# Fitting a minibinder to an ImmA/IrrE metallo-endopeptidase

The binder covers a patch of strands and neighbouring loops on an ImmA/IrrE family metallo-endopeptidase from Sporolactobacillus. Aromatic side chains lie on this surface among polar and charged ones. The binder is a helical protein of 75 residues.

Target sequence: MSSRIDQIVAAHIKRFKTNDPFKIAAANNIMVKFWTFSNNEVFGIYRYERRNRFVFINRNLPISQQIFTCGHEVFHALYHTRMNTLFLSKNTLYPVGRFEREASEYSTKLLLYGISKNSDMTKESVCKEYGIPYEMQQYM

Starting binder: MDELEKFLEKMLKTNQINVSEKEKRKFFKKVKKAYKKSKKKTGKSIKLTPENILFFFIKNDIFYDFAVLLIKSDQ

Predicted complex (target, then binder):
Amino acid sequence: MSSRIDQIVAAHIKRFKTNDPFKIAAANNIMVKFWTFSNNEVFGIYRYERRNRFVFINRNLPISQQIFTCGHEVFHALYHTRMNTLFLSKNTLYPVGRFEREASEYSTKLLLYGISKNSDMTKESVCKEYGIPYEMQQYM
Amino acid sequence: MDELEKFLEKMLKTNQINVSEKEKRKFFKKVKKAYKKSKKKTGKSIKLTPENILFFFIKNDIFYDFAVLLIKSDQ
Repeated sequence: MSSRIDQIVAAHIKRFKTNDPFKIAAANNIMVKFWTFSNNEVFGIYRYERRNRFVFINRNLPISQQIFTCGHEVFHALYHTRMNTLFLSKNTLYPVGRFEREASEYSTKLLLYGISKNSDMTKESVCKEYGIPYEMQQYM
Repeated sequence: MDELEKFLEKMLKTNQINVSEKEKRKFFKKVKKAYKKSKKKTGKSIKLTPENILFFFIKNDIFYDFAVLLIKSDQ
């Protein structure tokens, strides 16, 4: 597993004093907007246009999944800046390329940063509680 | 009566996009022009859904105009 993503998450927590991806986006002038899609198939979209970084999050998602999606897209904005991406629900079910894996790993580790290891909760239960896709257990 | 214009109006309302009538008409004019041009080139109308209209903005180089509209709405 990538220690690079672990180091990035720790650095972001230290620098921004939060694990809230909406606050990290704001601190970095990333424009986050919600868009009402027809269903939950599309989680979010990242676009780089005329030196502006736009993140669109599906308004129909439960709030916890909106937060996860925000972390995913914020990573694209910061580390894959010129890559225009589309984040689909099916991308959590099938193998994806390195860039999508990194973004999902970042969001998972960001949202779960500092969670006590003394909890009796299973990885599956933690993902459900925090709105993190089931398949992200691999990054826990 | 314009089916596209009705859809765009609903889209703005659903997404809580509040802009002046002037800004709205300016944006709709760009979308309608691009829509007519696309239909002439391809011979097909797109199905009017939130997904398709957003992808239409991207494909037809009006996504930035849309993003600016969103920014103005927040002010």

All structures and outcomes here are computed, not measured. Every swap is made in the binder, and each design is compared with the working design, the best so far.

## Design 1

Q: Binder E51, in helix 3, lies against target F37 and hydrogen-bonds to S38. L70, in helix 4, rests on target K33 and F56. How do E51N and L70M affect binding strength?

A: Predicted strength increases, and this becomes the working design. N51 keeps the old contacts and adds a backbone hydrogen bond to S38, while M70 keeps the leucine's partners. The shorter amide may fit the loop more closely, though either swap could be responsible.

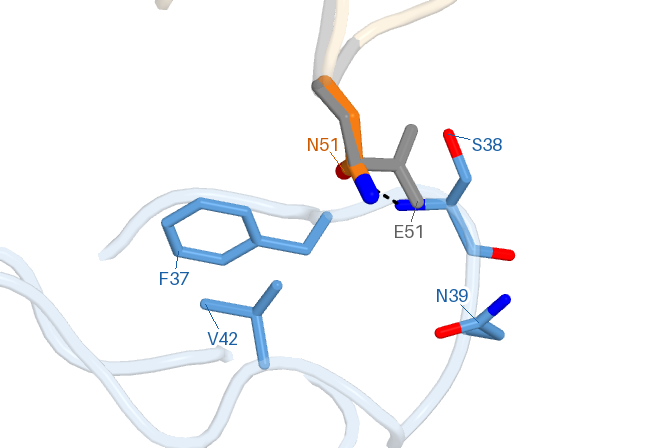
E51N near target F37, S38, N39 and V42, with the old side chain gray, the new one orange and the target's residues blue. These views use one predicted model apiece and draw its polar contacts as dashes; the description keeps to bonds found in a majority of the models.

## Design 2

Q: Binder N15, in helix 1, touches target W35 and hydrogen-bonds to the side chain and backbone of T36. I53 only brushes target W35. What happens to binding with N15Q and I53L?

A: It likely goes down. Q15 trades the bond to T36's side chain for one to target R59, L53 has no lasting contact, and binder T14 leaves T36. Either swap may shift how helix 1 sits.

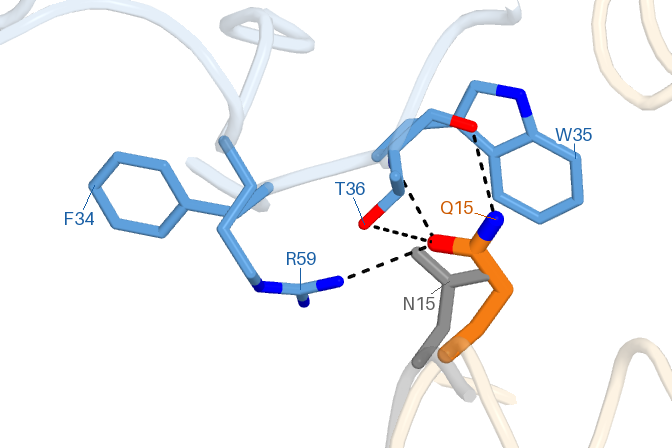
N15Q beside target F34, W35, T36 and R59.

## Design 3

Q: Binder N15 bonds to target T36, and F66, in helix 4, lies against target W35 and F56. Does pairing N15Q with F66I gain or lose affinity?

A: It gains predicted affinity, and both swaps join the working design. Q15 holds T36's backbone. I66 touches only W35, but binder A67 now reaches target F56 and M70 reaches W35. Since N15Q also appears in design 2, a plausible reading is that removing the ring lets helix 4 settle closer.

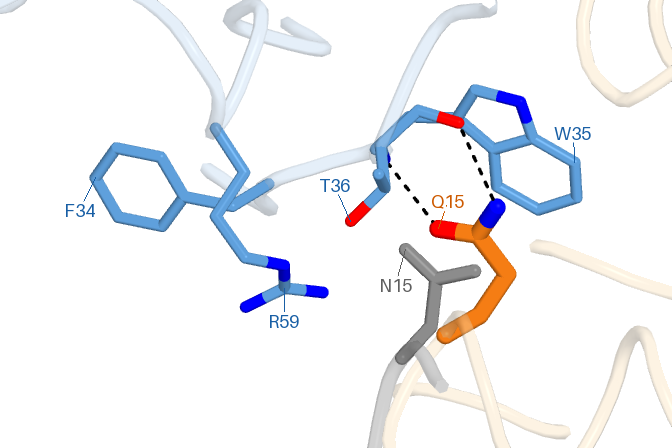
N15Q with target F34, W35, T36 and R59.

## Design 4

Q: Binder T14 rests on target T36, and loop residue Q16 grazes target R59. Do T14I and Q16K raise binding?

A: They don't; predicted binding is about flat, so neither is kept. I14 still meets T36, suggesting the threonine hydroxyl is dispensable. K16 touches R59, where repulsion between like charges may offset the added contact.

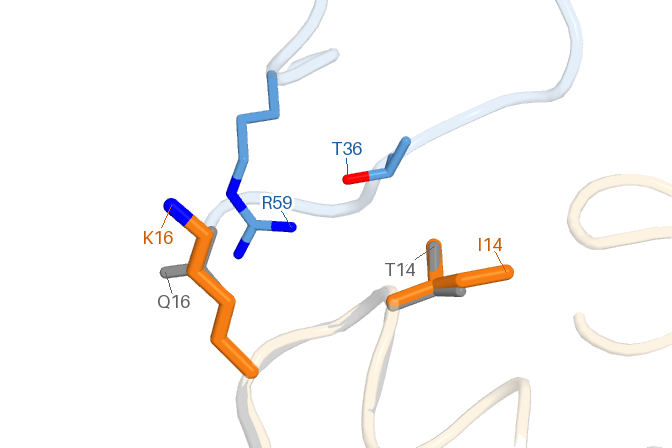
T14I and Q16K near target T36 and R59.

## Design 5

Q: Binder Q15 bonds to target T36's backbone, and both Q15 and I66 touch target W35. What is the impact of Q15Y and I66D?

A: Predicted strength falls sharply. The model cannot place this binder reliably, so its contacts are unknown. Burying aspartate against tryptophan would be costly, and tyrosine may be too bulky at 15.

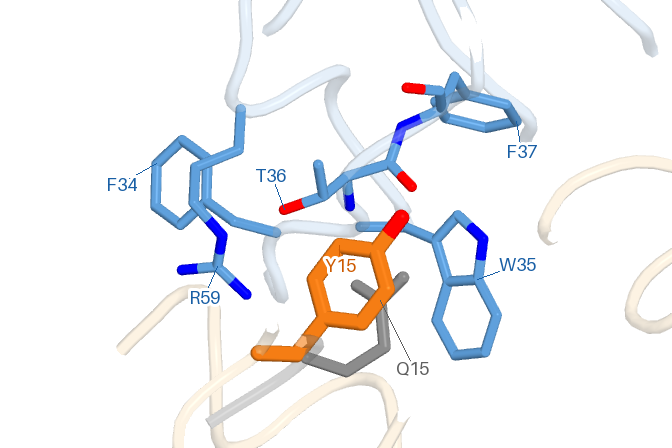
Q15Y, laid onto the earlier design's pose, with target F34, W35, T36, F37 and R59.

## Design 6

Q: Binder Q15 sits against target W35 and T36. Loop residue D61 forms a salt bridge with target R50, close to the like-charged E49. What happens with Q15Y and D61I?

A: Binding likely drops a long way. Y15 keeps W35 and the bond to T36's backbone, but I61 makes no steady contact, and binder T14, P50 and N51 lose contacts along target T36 to S38. The ring may disturb that loop's fit, although losing the acid could also matter.

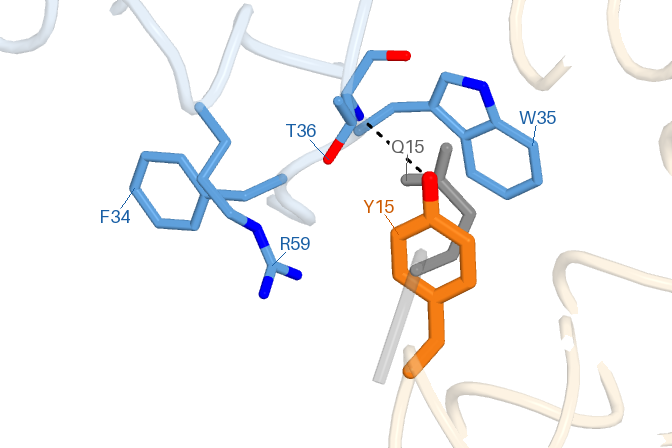
Q15Y beside target F34, W35, T36 and R59.

## Design 7

Q: Binder T14 touches target T36, while K59, in helix 3, has no regular partner. Do T14I and K59E gain or lose affinity?

A: Neither; predicted affinity is roughly conserved, and the working design stays. I14 again meets T36. E59 remains off the target, which probably explains why reversing its charge matters little.

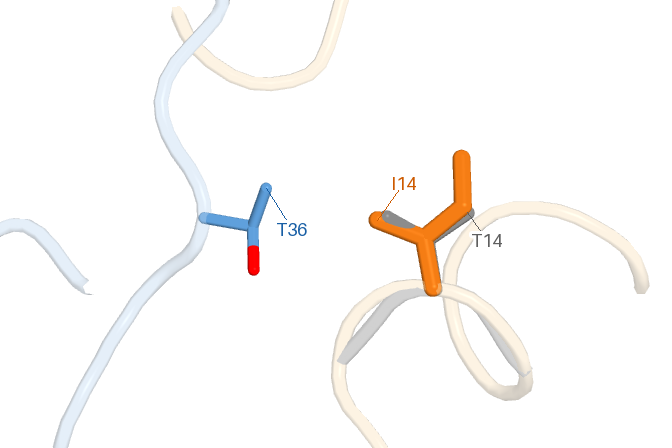
T14I against target T36.

## Design 8

Q: Binder Q16 skims target R59, and N51 touches target F37 while hydrogen-bonding to S38. Do Q16W and N51G raise binding?

A: They don't; they lower predicted binding greatly. W16 finds no stable partner, G51 loses the S38 bonds, and binder Q15 slips from target T36 toward F34. Glycine offers no side chain for bonding and can loosen a helix, making it the likelier cause.

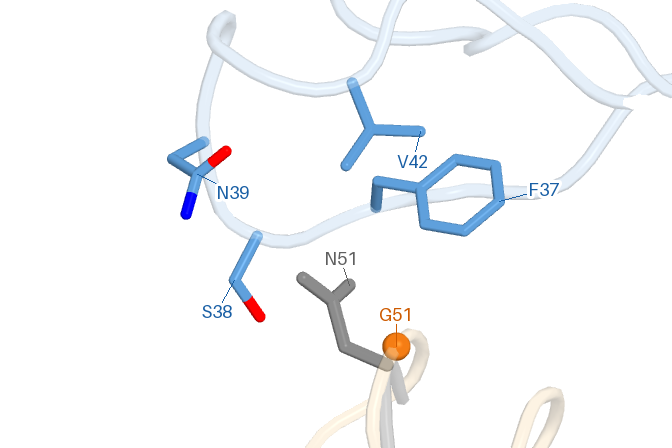
N51G near target F37, S38, N39 and V42.

## Design 9

Q: Binder P50 touches target F37 and bonds through its backbone to W35. F63, in helix 4, nestles among target R47, E49, F54 and F56. How do P50W and F63L affect strength?

A: Predicted strength decreases. W50 keeps the proline's contacts and adds T36, L63 loses E49, and binder N51 loses its backbone bond to target S38. Leucine may underfill its site, or tryptophan may displace its neighbour.

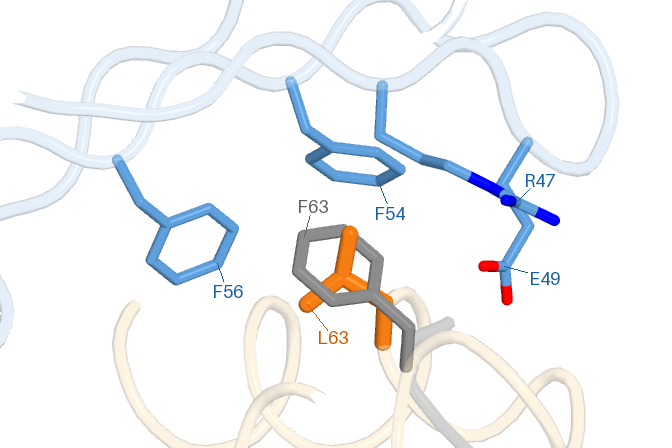
F63L among target R47, E49, F54 and F56.

## Design 10

Q: Binder I58, in helix 3, leans on target R47, and D61 pairs with target R50. What happens with I58V and D61S?

A: Binding likely goes far down. V58 bonds to R47 through its backbone, and S61 bonds to target E49 in place of the salt bridge. Farther away, binder P50 loses target W35 and F37, and N51 loses F37, suggesting that the whole binder shifts.

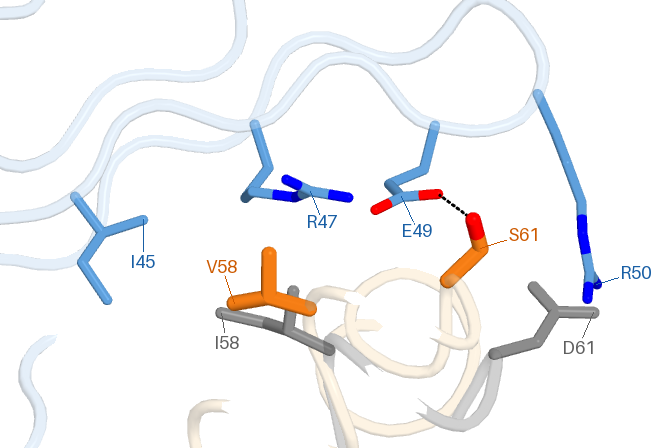
D61S and I58V with target I45, R47, E49 and R50.

## Design 11

Q: Binder loop residue T49 brushes target S38, and I71, in helix 4, rests on target M31. Do T49S and I71V gain or lose affinity?

A: They lose much predicted affinity. S49 has no steady contact, V71 only grazes M31 and K33, and binder P50 leaves target W35 and F37. Each swap removes just a methyl group, and the contacts do not fully explain so large a loss.

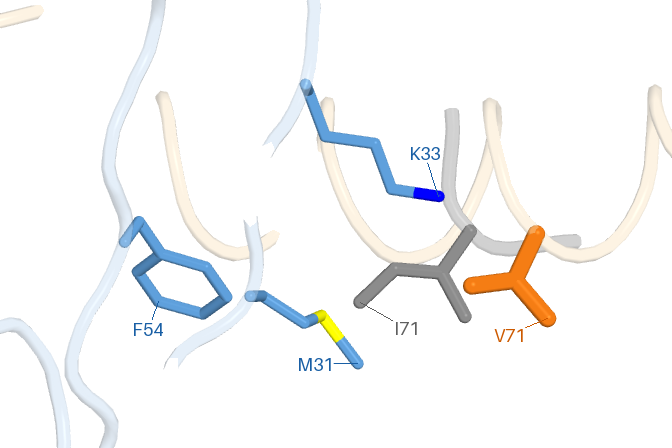
I71V near target M31, K33 and F54.

## Design 12

Q: Binder L54, in helix 3, sits among target W35, F37 and F56, while D74 forms a salt bridge with target K33. Do L54K and D74N raise binding?

A: They don't; predicted binding is far weaker, and no trustworthy arrangement emerges. Lysine would bring a charge into an aromatic cluster, and asparagine cannot form the salt bridge. Either could account for the result.

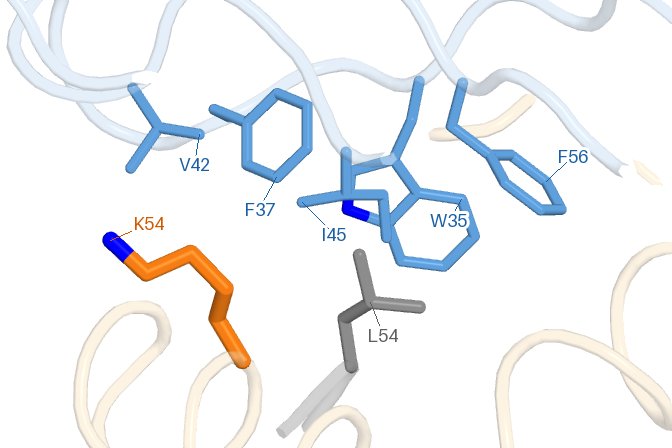
L54K with target W35, F37, V42, I45 and F56.

## Design 13

Q: Binder D61 pairs with target R50, and I66 touches target W35. What is the impact of D61E and I66L?

A: Predicted strength is essentially unaffected, so neither is adopted. L66 reaches both W35 and F56, while binder A67 loses F56, perhaps an even trade. E61 has no persistent contact, so the salt bridge itself appears dispensable.

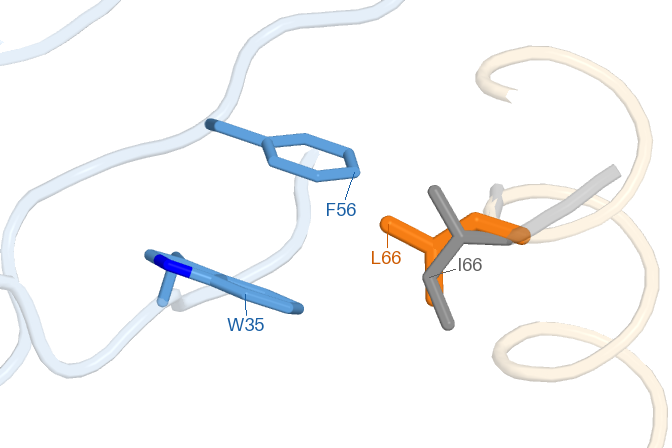
I66L beside target W35 and F56.

## Design 14

Q: Binder I66 meets target W35, and A67 lies against target F54 and F56. What happens with I66F and A67L?

A: Binding likely falls steeply. F66 adds target F56 and L67 adds E49, but binder T14 loses target T36 and P50 loses F37. Adjacent large side chains may prop helix 4 up and tilt the binder, despite making more local contact.

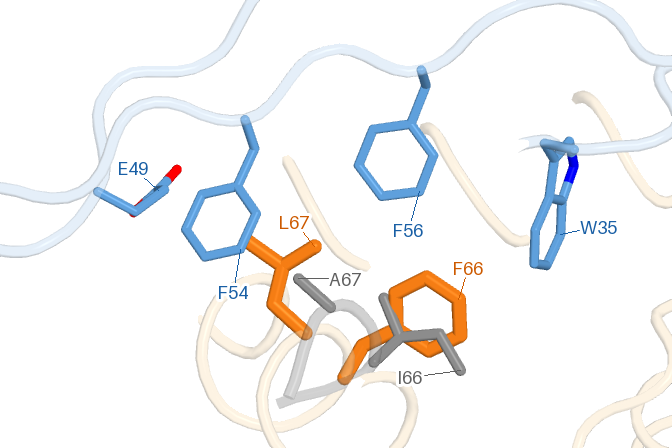
A67L and I66F against target W35, E49, F54 and F56.

## Design 15

Q: Binder I58 touches target R47, and I66 touches target W35. Do I58V and I66V gain or lose affinity?

A: Neither; computed affinity is about the same, and the working design stands. Both valines keep their partners, so a smaller branched side chain seems sufficient. This points toward D61S as the trouble in design 10.

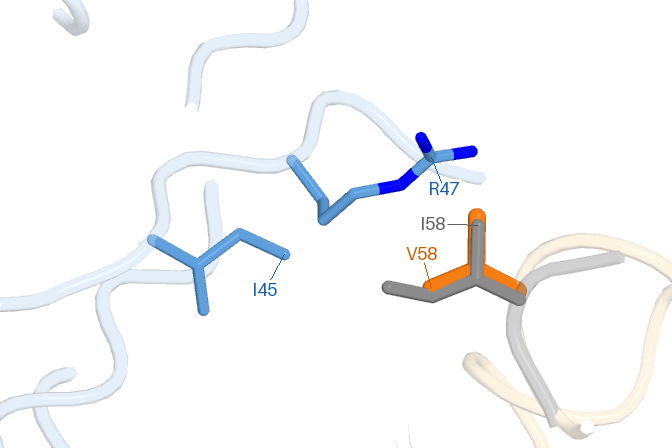
I58V near target I45 and R47.

## Design 16

Q: Binder N51 hydrogen-bonds to target S38, and Y64, in helix 4, lies along target E49, R50 and F54. Do N51R and Y64F raise binding?

A: They don't; predicted binding drops heavily. F64 keeps its neighbours and adds a backbone bond to E49. R51 loses steady contact, and binder P50 and L54 both leave target W35. Arginine is probably too long for the asparagine's place.

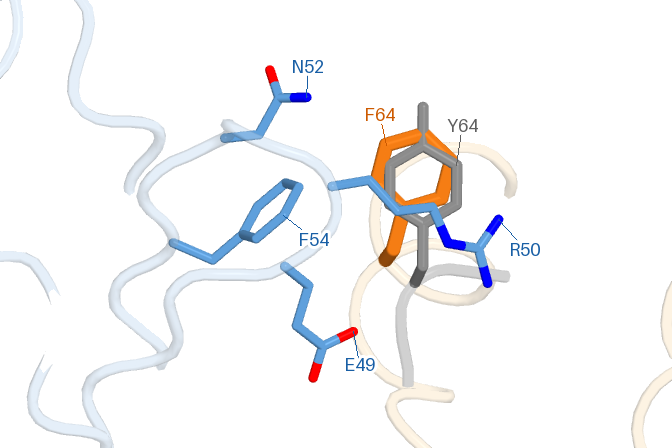
Y64F beside target E49, R50, N52 and F54.

## Design 17

Q: Binder N51 engages target F37 and S38, and A67 meets target F54 and F56. How do N51Q and A67M affect strength?

A: Predicted strength decreases. Q51 keeps F37 but loses S38, while M67 reaches target K33 as binder M70 loses it. The longer amide may misalign the hydrogen bonds, although the equally long starting glutamate bonded to S38. Crowding at 67 may contribute.

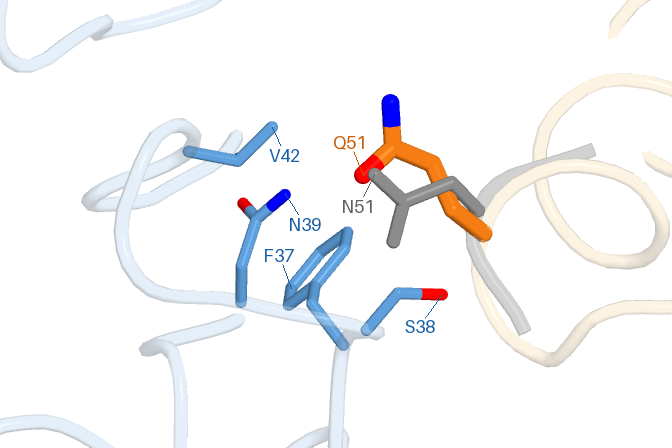
N51Q near target F37, S38, N39 and V42.

## Design 18

Q: Binder I58 rests on target R47, and D74 pairs with target K33. What happens with I58Y and D74S?

A: Binding likely goes down substantially. Y58 keeps R47 and reaches target I45, N84 and T85, but S74 has no lasting partner. Binder P50 loses target F37, and N51 loses its backbone bond to S38. The tyrosine may lever the binder aside, or the missing salt bridge may release helix 4.

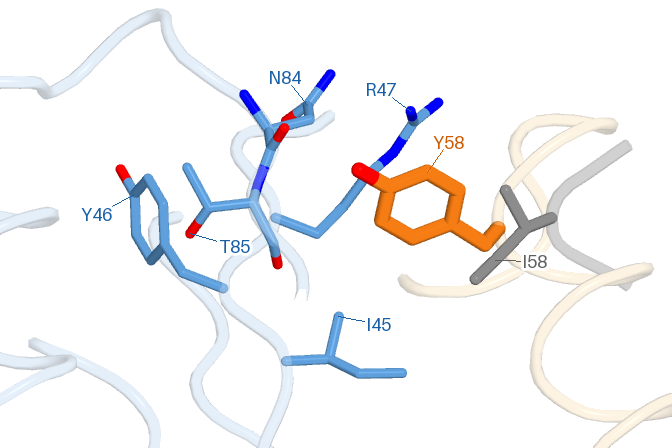
I58Y with target I45, Y46, R47, N84 and T85.

## What this target wants

Design 3 is the best overall. It carries N15Q, E51N, F66I and L70M, has a confidently modelled interface, and is predicted to bind far better than the start.

Final binder: MDELEKFLEKMLKTQQINVSEKEKRKFFKKVKKAYKKSKKKTGKSIKLTPNNILFFFIKNDIFYDIAVLMIKSDQ

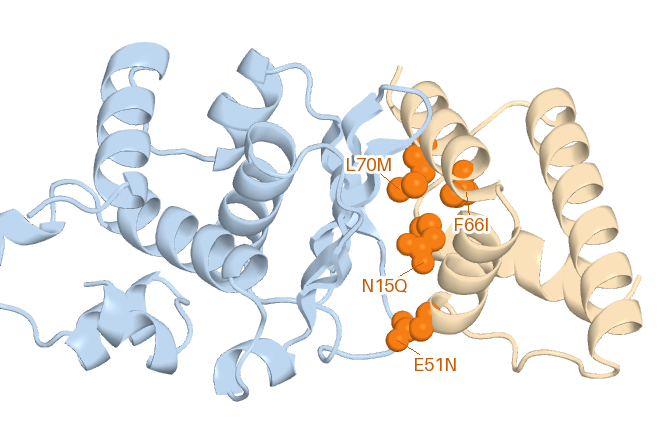
The final complex, with the target pale blue, the binder pale orange and side chains that differ from the start as orange spheres.

The predictions favor nonpolar cover for target W35, F37, F54 and F56, supplied by binder M11, L54, F63, I66, A67 and M70. Position 66 accepts isoleucine, leucine or valine, while 67 seems best kept small. At the margins, they favor isoleucine or valine at 58 against target R47, and isoleucine at 71 against target M31.

Along target W35 to S38, they favor glutamine at binder 15, proline at 50 and asparagine at 51 to hold the hydrogen bonds. Every design that alters N51 is predicted to be weaker, and many other weaker designs lose P50's contact with F37. Aspartate at 74, facing target K33, and an acid at 61 also look worth keeping, though the contacts do not explain the latter.

The predictions discourage charge at binder 54 or 66, bulky rings at 15 or 58, and extra local contact that unseats the binder elsewhere. Because the swaps come in pairs, each single-position preference remains an inference.